Q: The target is a flavodoxin-like domain-containing protein from a candidate division Zixibacteria bacterium.

Target sequence: MKGIDMKAIIVYQSAYGHVKQMAQSIEKGLEDSDVEVKLSVASETVPDDVLNYDALILGSPVRMGSIGDEMKTFIDRLGEIWMKSTAKNKIAGVFVSGGGFTSGIELTQISLYSTLIELGMVLVGFVNDMPGYGRGANQWGPFAQVGLDGKDGPGEECLTACQEYGKRLARVMKGFSG

Starting minibinder: GEVFDISPAAYDKIFKEARKIIDQIIEDHKIEPENGAYYLNDDGLKELLEKLAALAKEEGASLSFVEQAAADVMAD

The two are predicted to dock like this:
């Protein structure tokens, strides 16, 4: 029953609920696949908590074409884990909410992955045959484009992509640990 | 250099002002979250656009720069 013992932490930054909606949909995909999940706000997350989980999933808004400030602050506190390599081989994923088209979504996804690679984690992307690919995800993972009034998202395709991403993360976690 | 320092500080100020504007609109228009997230109604969006135009003029910034900062706020 290795899947029942698997645990994931989703660390996210959200003020108006859009990144949080994505996090909750990923959580559902993981839980439906028998992975225990902690949903944790970046500004309230103790960096050492990462060590208790088999997977770390980072969720950020786009701010000035890059990672949100609270998420970047959390990431900057991972230095001791980096020095000791104590998070290596954990499974990793990312998700991002941007304001509009070409708002820096891919750059932010890649920036988050750069930190996760530096920590020695195994990155899980998104595949072009998965539900939600295109309007709800790219090869780096789920993303939203919410617009100036928020009404464009996260939309149904994005939340579907998030749930499918959670299922894929769980599958990789189960296969890697087995 | 000094150009990068001025630019990041200007964005941060505009982001914070846009956040105050959005928060006030949510309060004034009694906007409730839907499934945990906030969406502006038509009157709220109209007021946002008016206030962002005023902010752009006050800060000497292009309207599209200010609107992008506000969209970044909303994506949070």

Every structure and outcome here is predicted, and none comes from measurement.

Does the binder mutation L49K hurt predicted binding?

A: No, it helps, and this variant becomes the incumbent. In the binder's second helix, leucine only grazes target L148, whereas lysine packs against it, perhaps because its longer chain reaches further. Elsewhere, binder R19 gains a hydrogen bond to target Y16, while binder Y11 and D72 lose theirs to the target's M64 backbone.

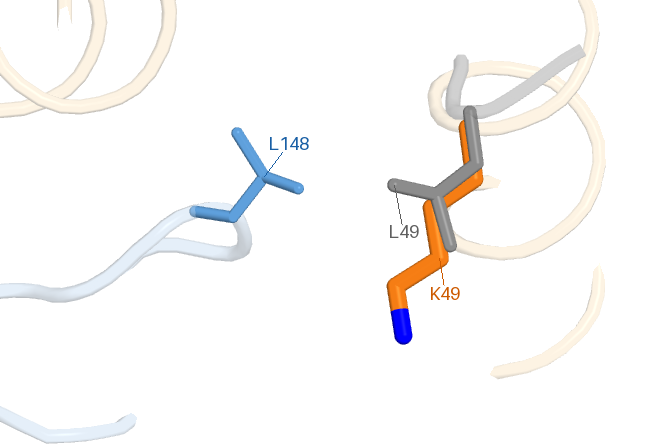
L49K beside target L148, with the old side chain gray, the new one orange and the target blue. The close-ups each come from a single predicted structure, whose polar contacts are dashed; some don't hold up in repeat predictions, and the text doesn't count them.

Q: Would Y11P, A37S, D42Q and M74W together make predicted binding worse or better?

A: Far worse. Proline, a poor fit for helices, gives up packing on target M64, and Q42 loses the salt bridge to target K151. Binder W74 leaves target V146, D149 and G150 for Y16, H18 and L148. New hydrogen bonds from binder S37 to target G17 and Q21 apparently cannot compensate.

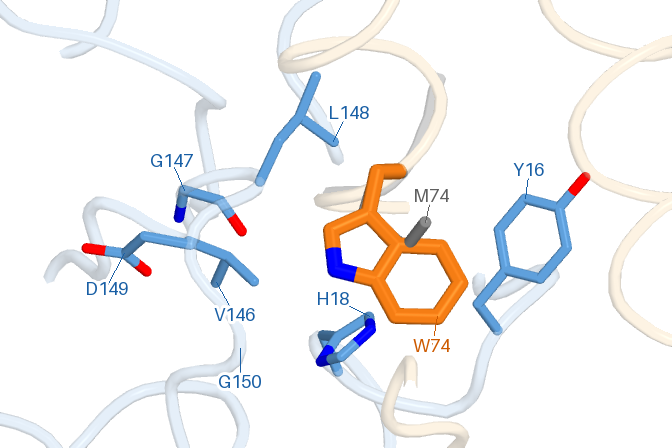
M74W among target Y16, H18 and V146 through G150.

Q: Is complex formation favoured or disfavoured by G44A, D72N, M74I and D76S?

A: Strongly disfavoured, in the prediction. Branched I74 touches only target L148, abandoning methionine's three partners. Binder N72 loses the hydrogen bond to target S103, and terminal S76 loses the salt bridge to target R63. Position 44 makes no steady contact either way. No mutation can be blamed alone.

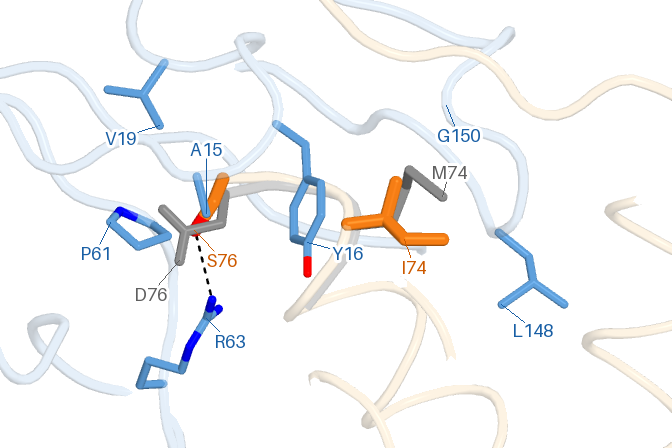
D76S and M74I with target A15, Y16, R63, L148 and G150.

Q: Does a variant with F15A, D23F, L52G and D76E gain or lose affinity against the incumbent?

A: It loses a great deal of predicted affinity. In the binder's first helix, A15 gives up most of phenylalanine's packing on target R63 and M64, and F23 cannot hydrogen-bond to target Y16. Glycine at 52 loses target L148 and may loosen its own helix. Binder E76 keeps the salt bridge to R63.

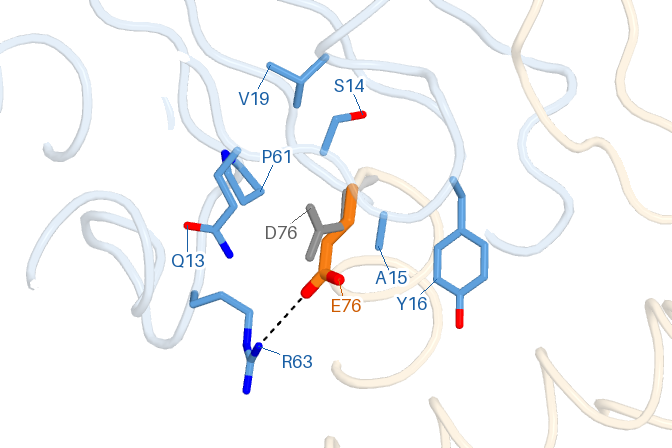
D76E near target S14, A15, Y16, P61 and R63.

Q: Are N35W, Y39V and L48I expected to increase affinity?

A: No, a large decrease is expected. Binder W35 keeps its backbone bond to target Q21, and I48 still packs on target L148. The clearest change is at binder loop position 39, where valine retains target G150 and K151 but lacks tyrosine's reach to H18 and its hydrogen bond to Q21.

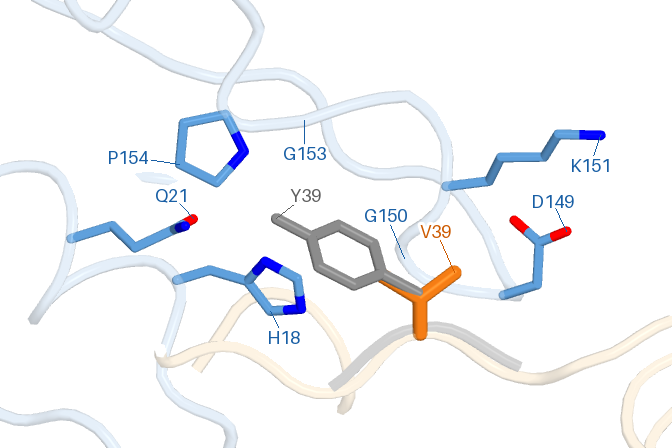
Y39V with target H18, Q21, G150 and K151.

Q: Does V73F make this a better or a worse binder?

A: A worse one, by prediction. Valine, in the third helix, lightly brushes target Y16 and R63, while phenylalanine packs on R63. That added contact does not explain the decline, though the ring may be too bulky here.

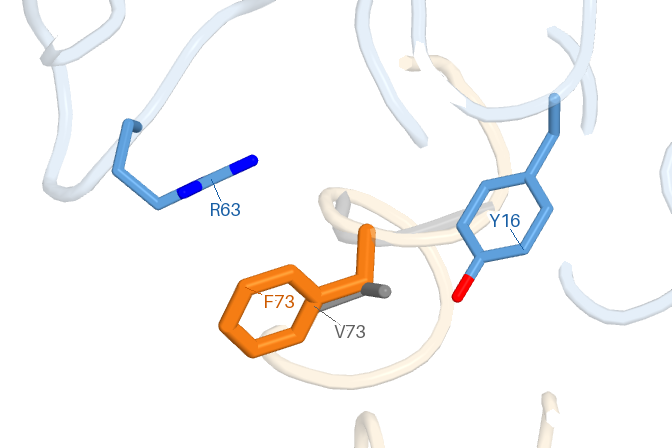
V73F beside target Y16 and R63.

Q: Do Y11K, R19M and L45Y hurt binding?

A: No, predicted binding is essentially unchanged, and the incumbent stays. Binder K11 still packs on target M64, and Y45 on target L148 and D149. Binder M19 loses the hydrogen bond to target Y16 but still lies against it. Preserved packing may be what makes these swaps tolerable.

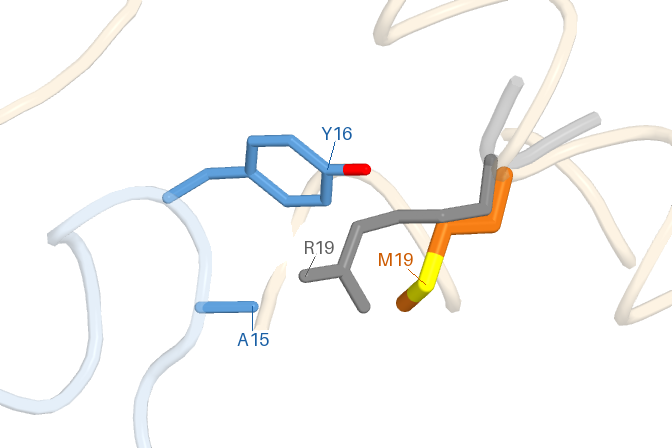
R19M near target A15 and Y16.

Q: Would Y39E, L45N and D76Q make binding worse or better?

A: Much worse, as modelled. Binder E39 loses target H18 and Q21, as valine did. The polar N45 no longer covers the hydrophobic target L148. Neutral Q76 exchanges the salt bridge to target R63 for a hydrogen bond to target Q13.

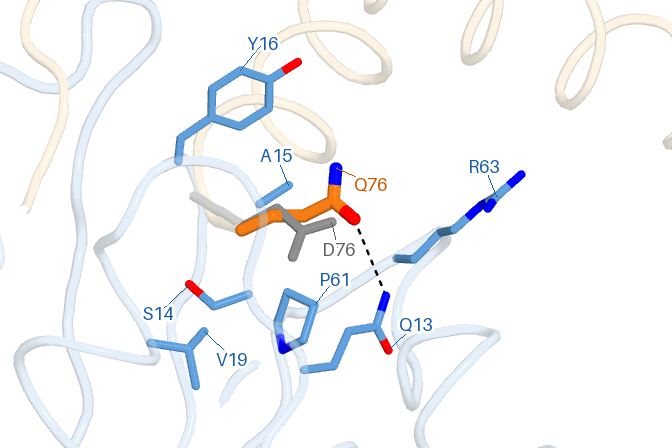
D76Q with target Q13, S14, A15, Y16 and R63.

Q: Do N35D, A61V and D76S favour or disfavour the complex?

A: Neither; predicted formation is about the same, so none is kept. Binder D35 holds target Q21 through its backbone, as asparagine did, and V61 makes no steady contact. Binder S76 loses the salt bridge but still hydrogen-bonds to target S14 and A15. That bridge therefore looks dispensable, which points to the other mutations in the earlier D76S combination.

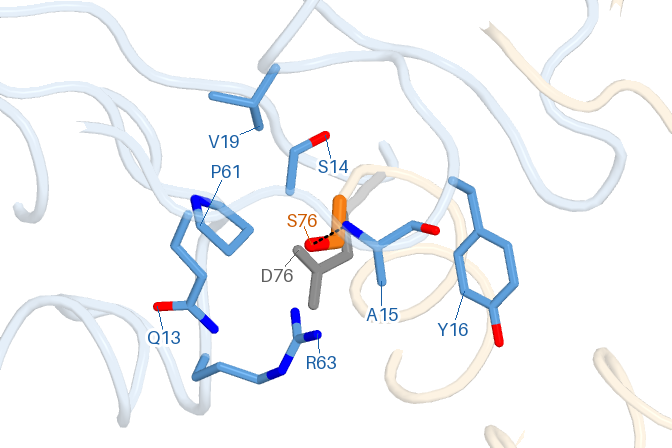
D76S near target S14, A15, P61 and R63.

Q: Is affinity gained or lost with E17K, K30G, A61S and V73A?

A: Much is lost in the prediction, and the contacts do little to explain it. Binder positions 17, 30 and 61 have no steady target partner, and A73 merely skims target Y16. Small losses appear elsewhere, including binder A71's packing on target L148, so the binder's own shape may be affected.

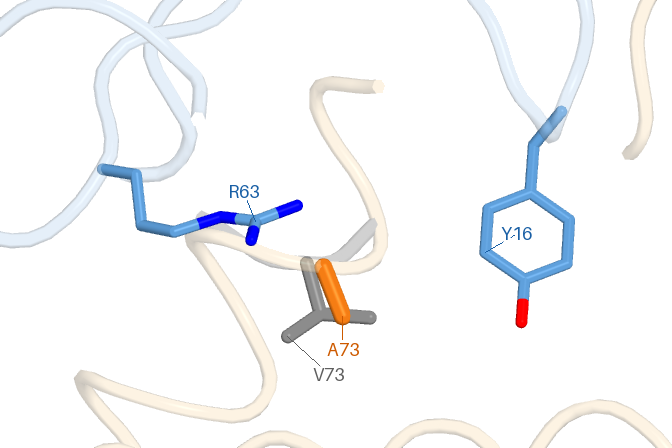
V73A beside target Y16 and R63.

Q: Should L40Q, L52I and A71F increase affinity?

A: No, a steep drop is expected, with no reliable bound arrangement emerging. In the incumbent, binder L40 packs on target D149 and pairs backbones with it, L52 touches target L148, and A71 fits against target G99 and L148. Phenylalanine may overfill alanine's space, but that is an inference.

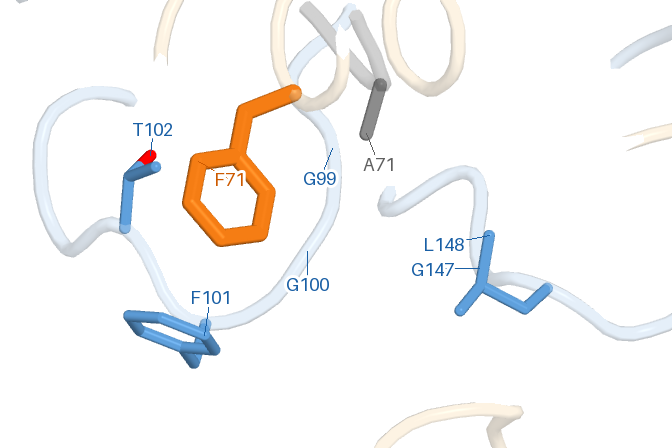
A71F with target G99, G100, G147 and L148.

Q: Do I6D, F15L, A61S and D76S yield a better or a worse binder?

A: A better predicted binder, and all four pass into the new incumbent. Binder L15 keeps target R63 but releases M64, while positions 6 and 61 have no steady contact. Binder S76 hydrogen-bonds to the target's S14–A15 loop and adds a backbone bond to target V19, though its salt bridge is gone. A small polar residue may suit this pocket, but D76S has also appeared without a gain, so the credit is unresolved.

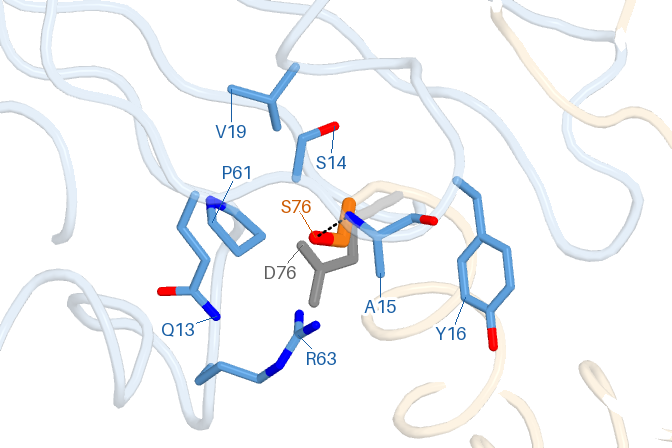
D76S among target S14, A15, V19, P61 and R63.

Q: Do Y11V, Y39S and L40K hurt binding?

A: Yes, severely; the prediction no longer places the binder with confidence. In the incumbent, Y11 lies on target R63 and M64, Y39 on target H18, G150 and K151, and L40 on target D149. Removing two rings and making the leucine charged plausibly disturbs several supports at once.

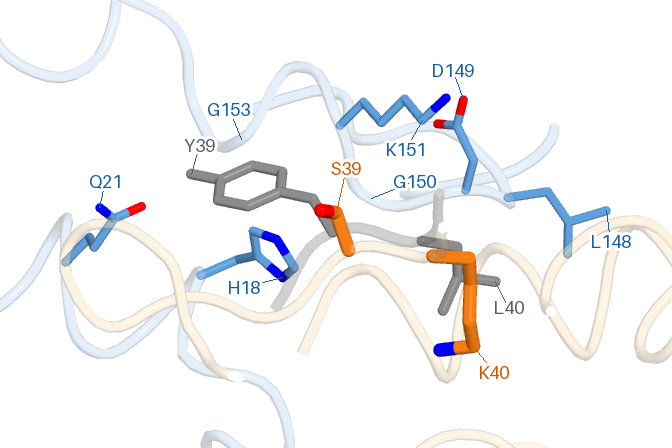
Y39S and L40K with target H18, Q21, D149, G150 and K151.

Q: Would L15E, D23L, Y38Q and Y39A make binding worse or better?

A: Far worse, in the model, even though binder E15 forms a salt bridge with target R63. Binder L23 loses the hydrogen bond to target Y16, and A39 no longer reaches target H18. Binder Q38 preserves the backbone bonds to Y16 and H18 and still touches Y16, but without an aromatic face.

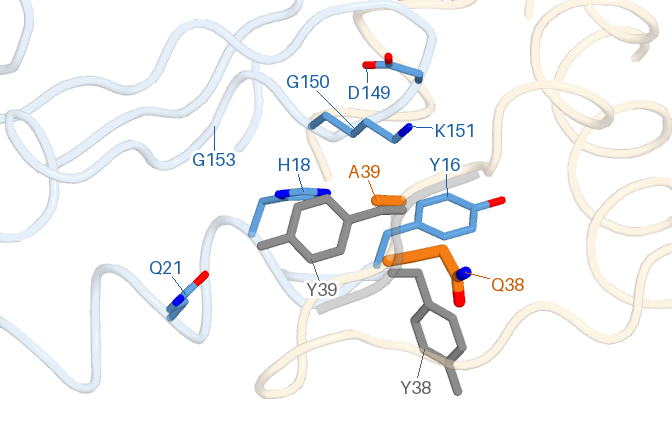
Y39A and Y38Q near target Y16, H18, G150 and K151.

Q: Is complex formation favoured or disfavoured by Y38H, L48M and A75S?

A: Heavily disfavoured, as computed, and the contacts hardly show why. Binder H38 and M48 keep their partners, and S75 adds a hydrogen bond to the target's S97 backbone. Binder D72 does lose its bond to target S103. Burying a hydroxyl against target G98 and V146 could be costly, as could shrinking the ring at 38.

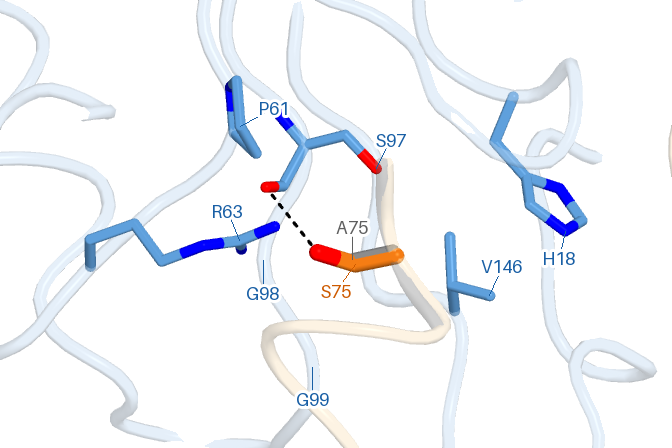
A75S with target S97, G98, G99 and V146.

Q: Does the variant with G44A, L52A and S64E gain or lose affinity?

A: It gains predicted affinity and becomes the incumbent. Contacts do not account for this: binder positions 44 and 64 have no steady partner, A52 lets go of target L148, and binder M74 loses target D149 and G150. Alanine at 44 and glutamate at 64 may steady their helices, although none of the three is tested alone.

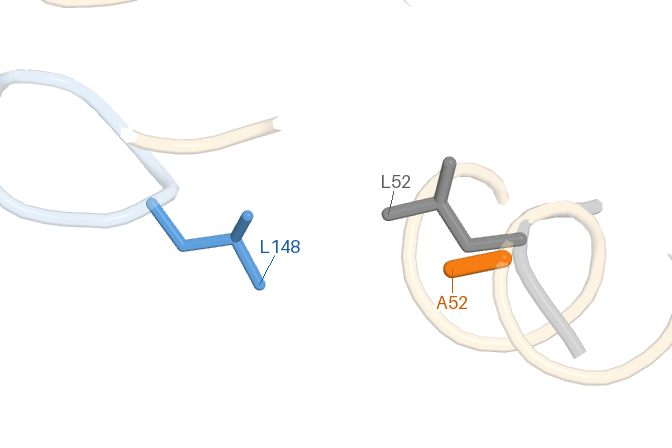
L52A beside target L148.

Q: Which design is best overall?

A: This incumbent, which carries I6D, F15L, G44A, L49K, L52A, A61S, S64E and D76S. It is predicted to bind far better than the start, with a confidently modelled interface.

Its sequence is: GEVFDDSPAAYDKILKEARKIIDQIIEDHKIEPENGAYYLNDDALKELKEKAAALAKEEGSSLEFVEQAAADVMAS

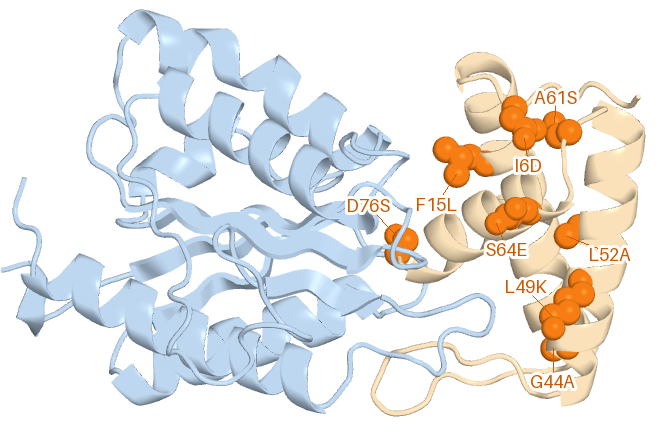
The whole final complex, with the target pale blue, the binder pale orange and side chains that differ from the start as orange spheres.

Q: What does this target want from a binder?

A: The predictions favour a small terminal residue, serine here, at binder position 76, hydrogen-bonding into the target's S14–V19 loop without needing a charge. Target Y16 is surrounded by binder R19, I22, I26, Y38 and V73, with a hydrogen bond from D23. Binder residues 38 and 40 supply backbone bonds, while Y39 spans target H18, Q21, G150 and K151.

Target L148 takes aliphatic packing from binder L45, L48 and K49, and target R63 and M64 are covered by sizeable side chains at binder 11 and 15. In the third helix, the best design keeps alanines at 71 and 75 against target G99 and G98, and polar Q68 and D72 bonding to target S103.

The predictions argue most directly against a bulky ring at 73. Every variant replacing D23, Y38, Y39, L40 or M74, or enlarging A71 or A75, also fares far worse, though always alongside other mutations. An extra salt bridge or hydrogen bond is no assurance of better predicted binding.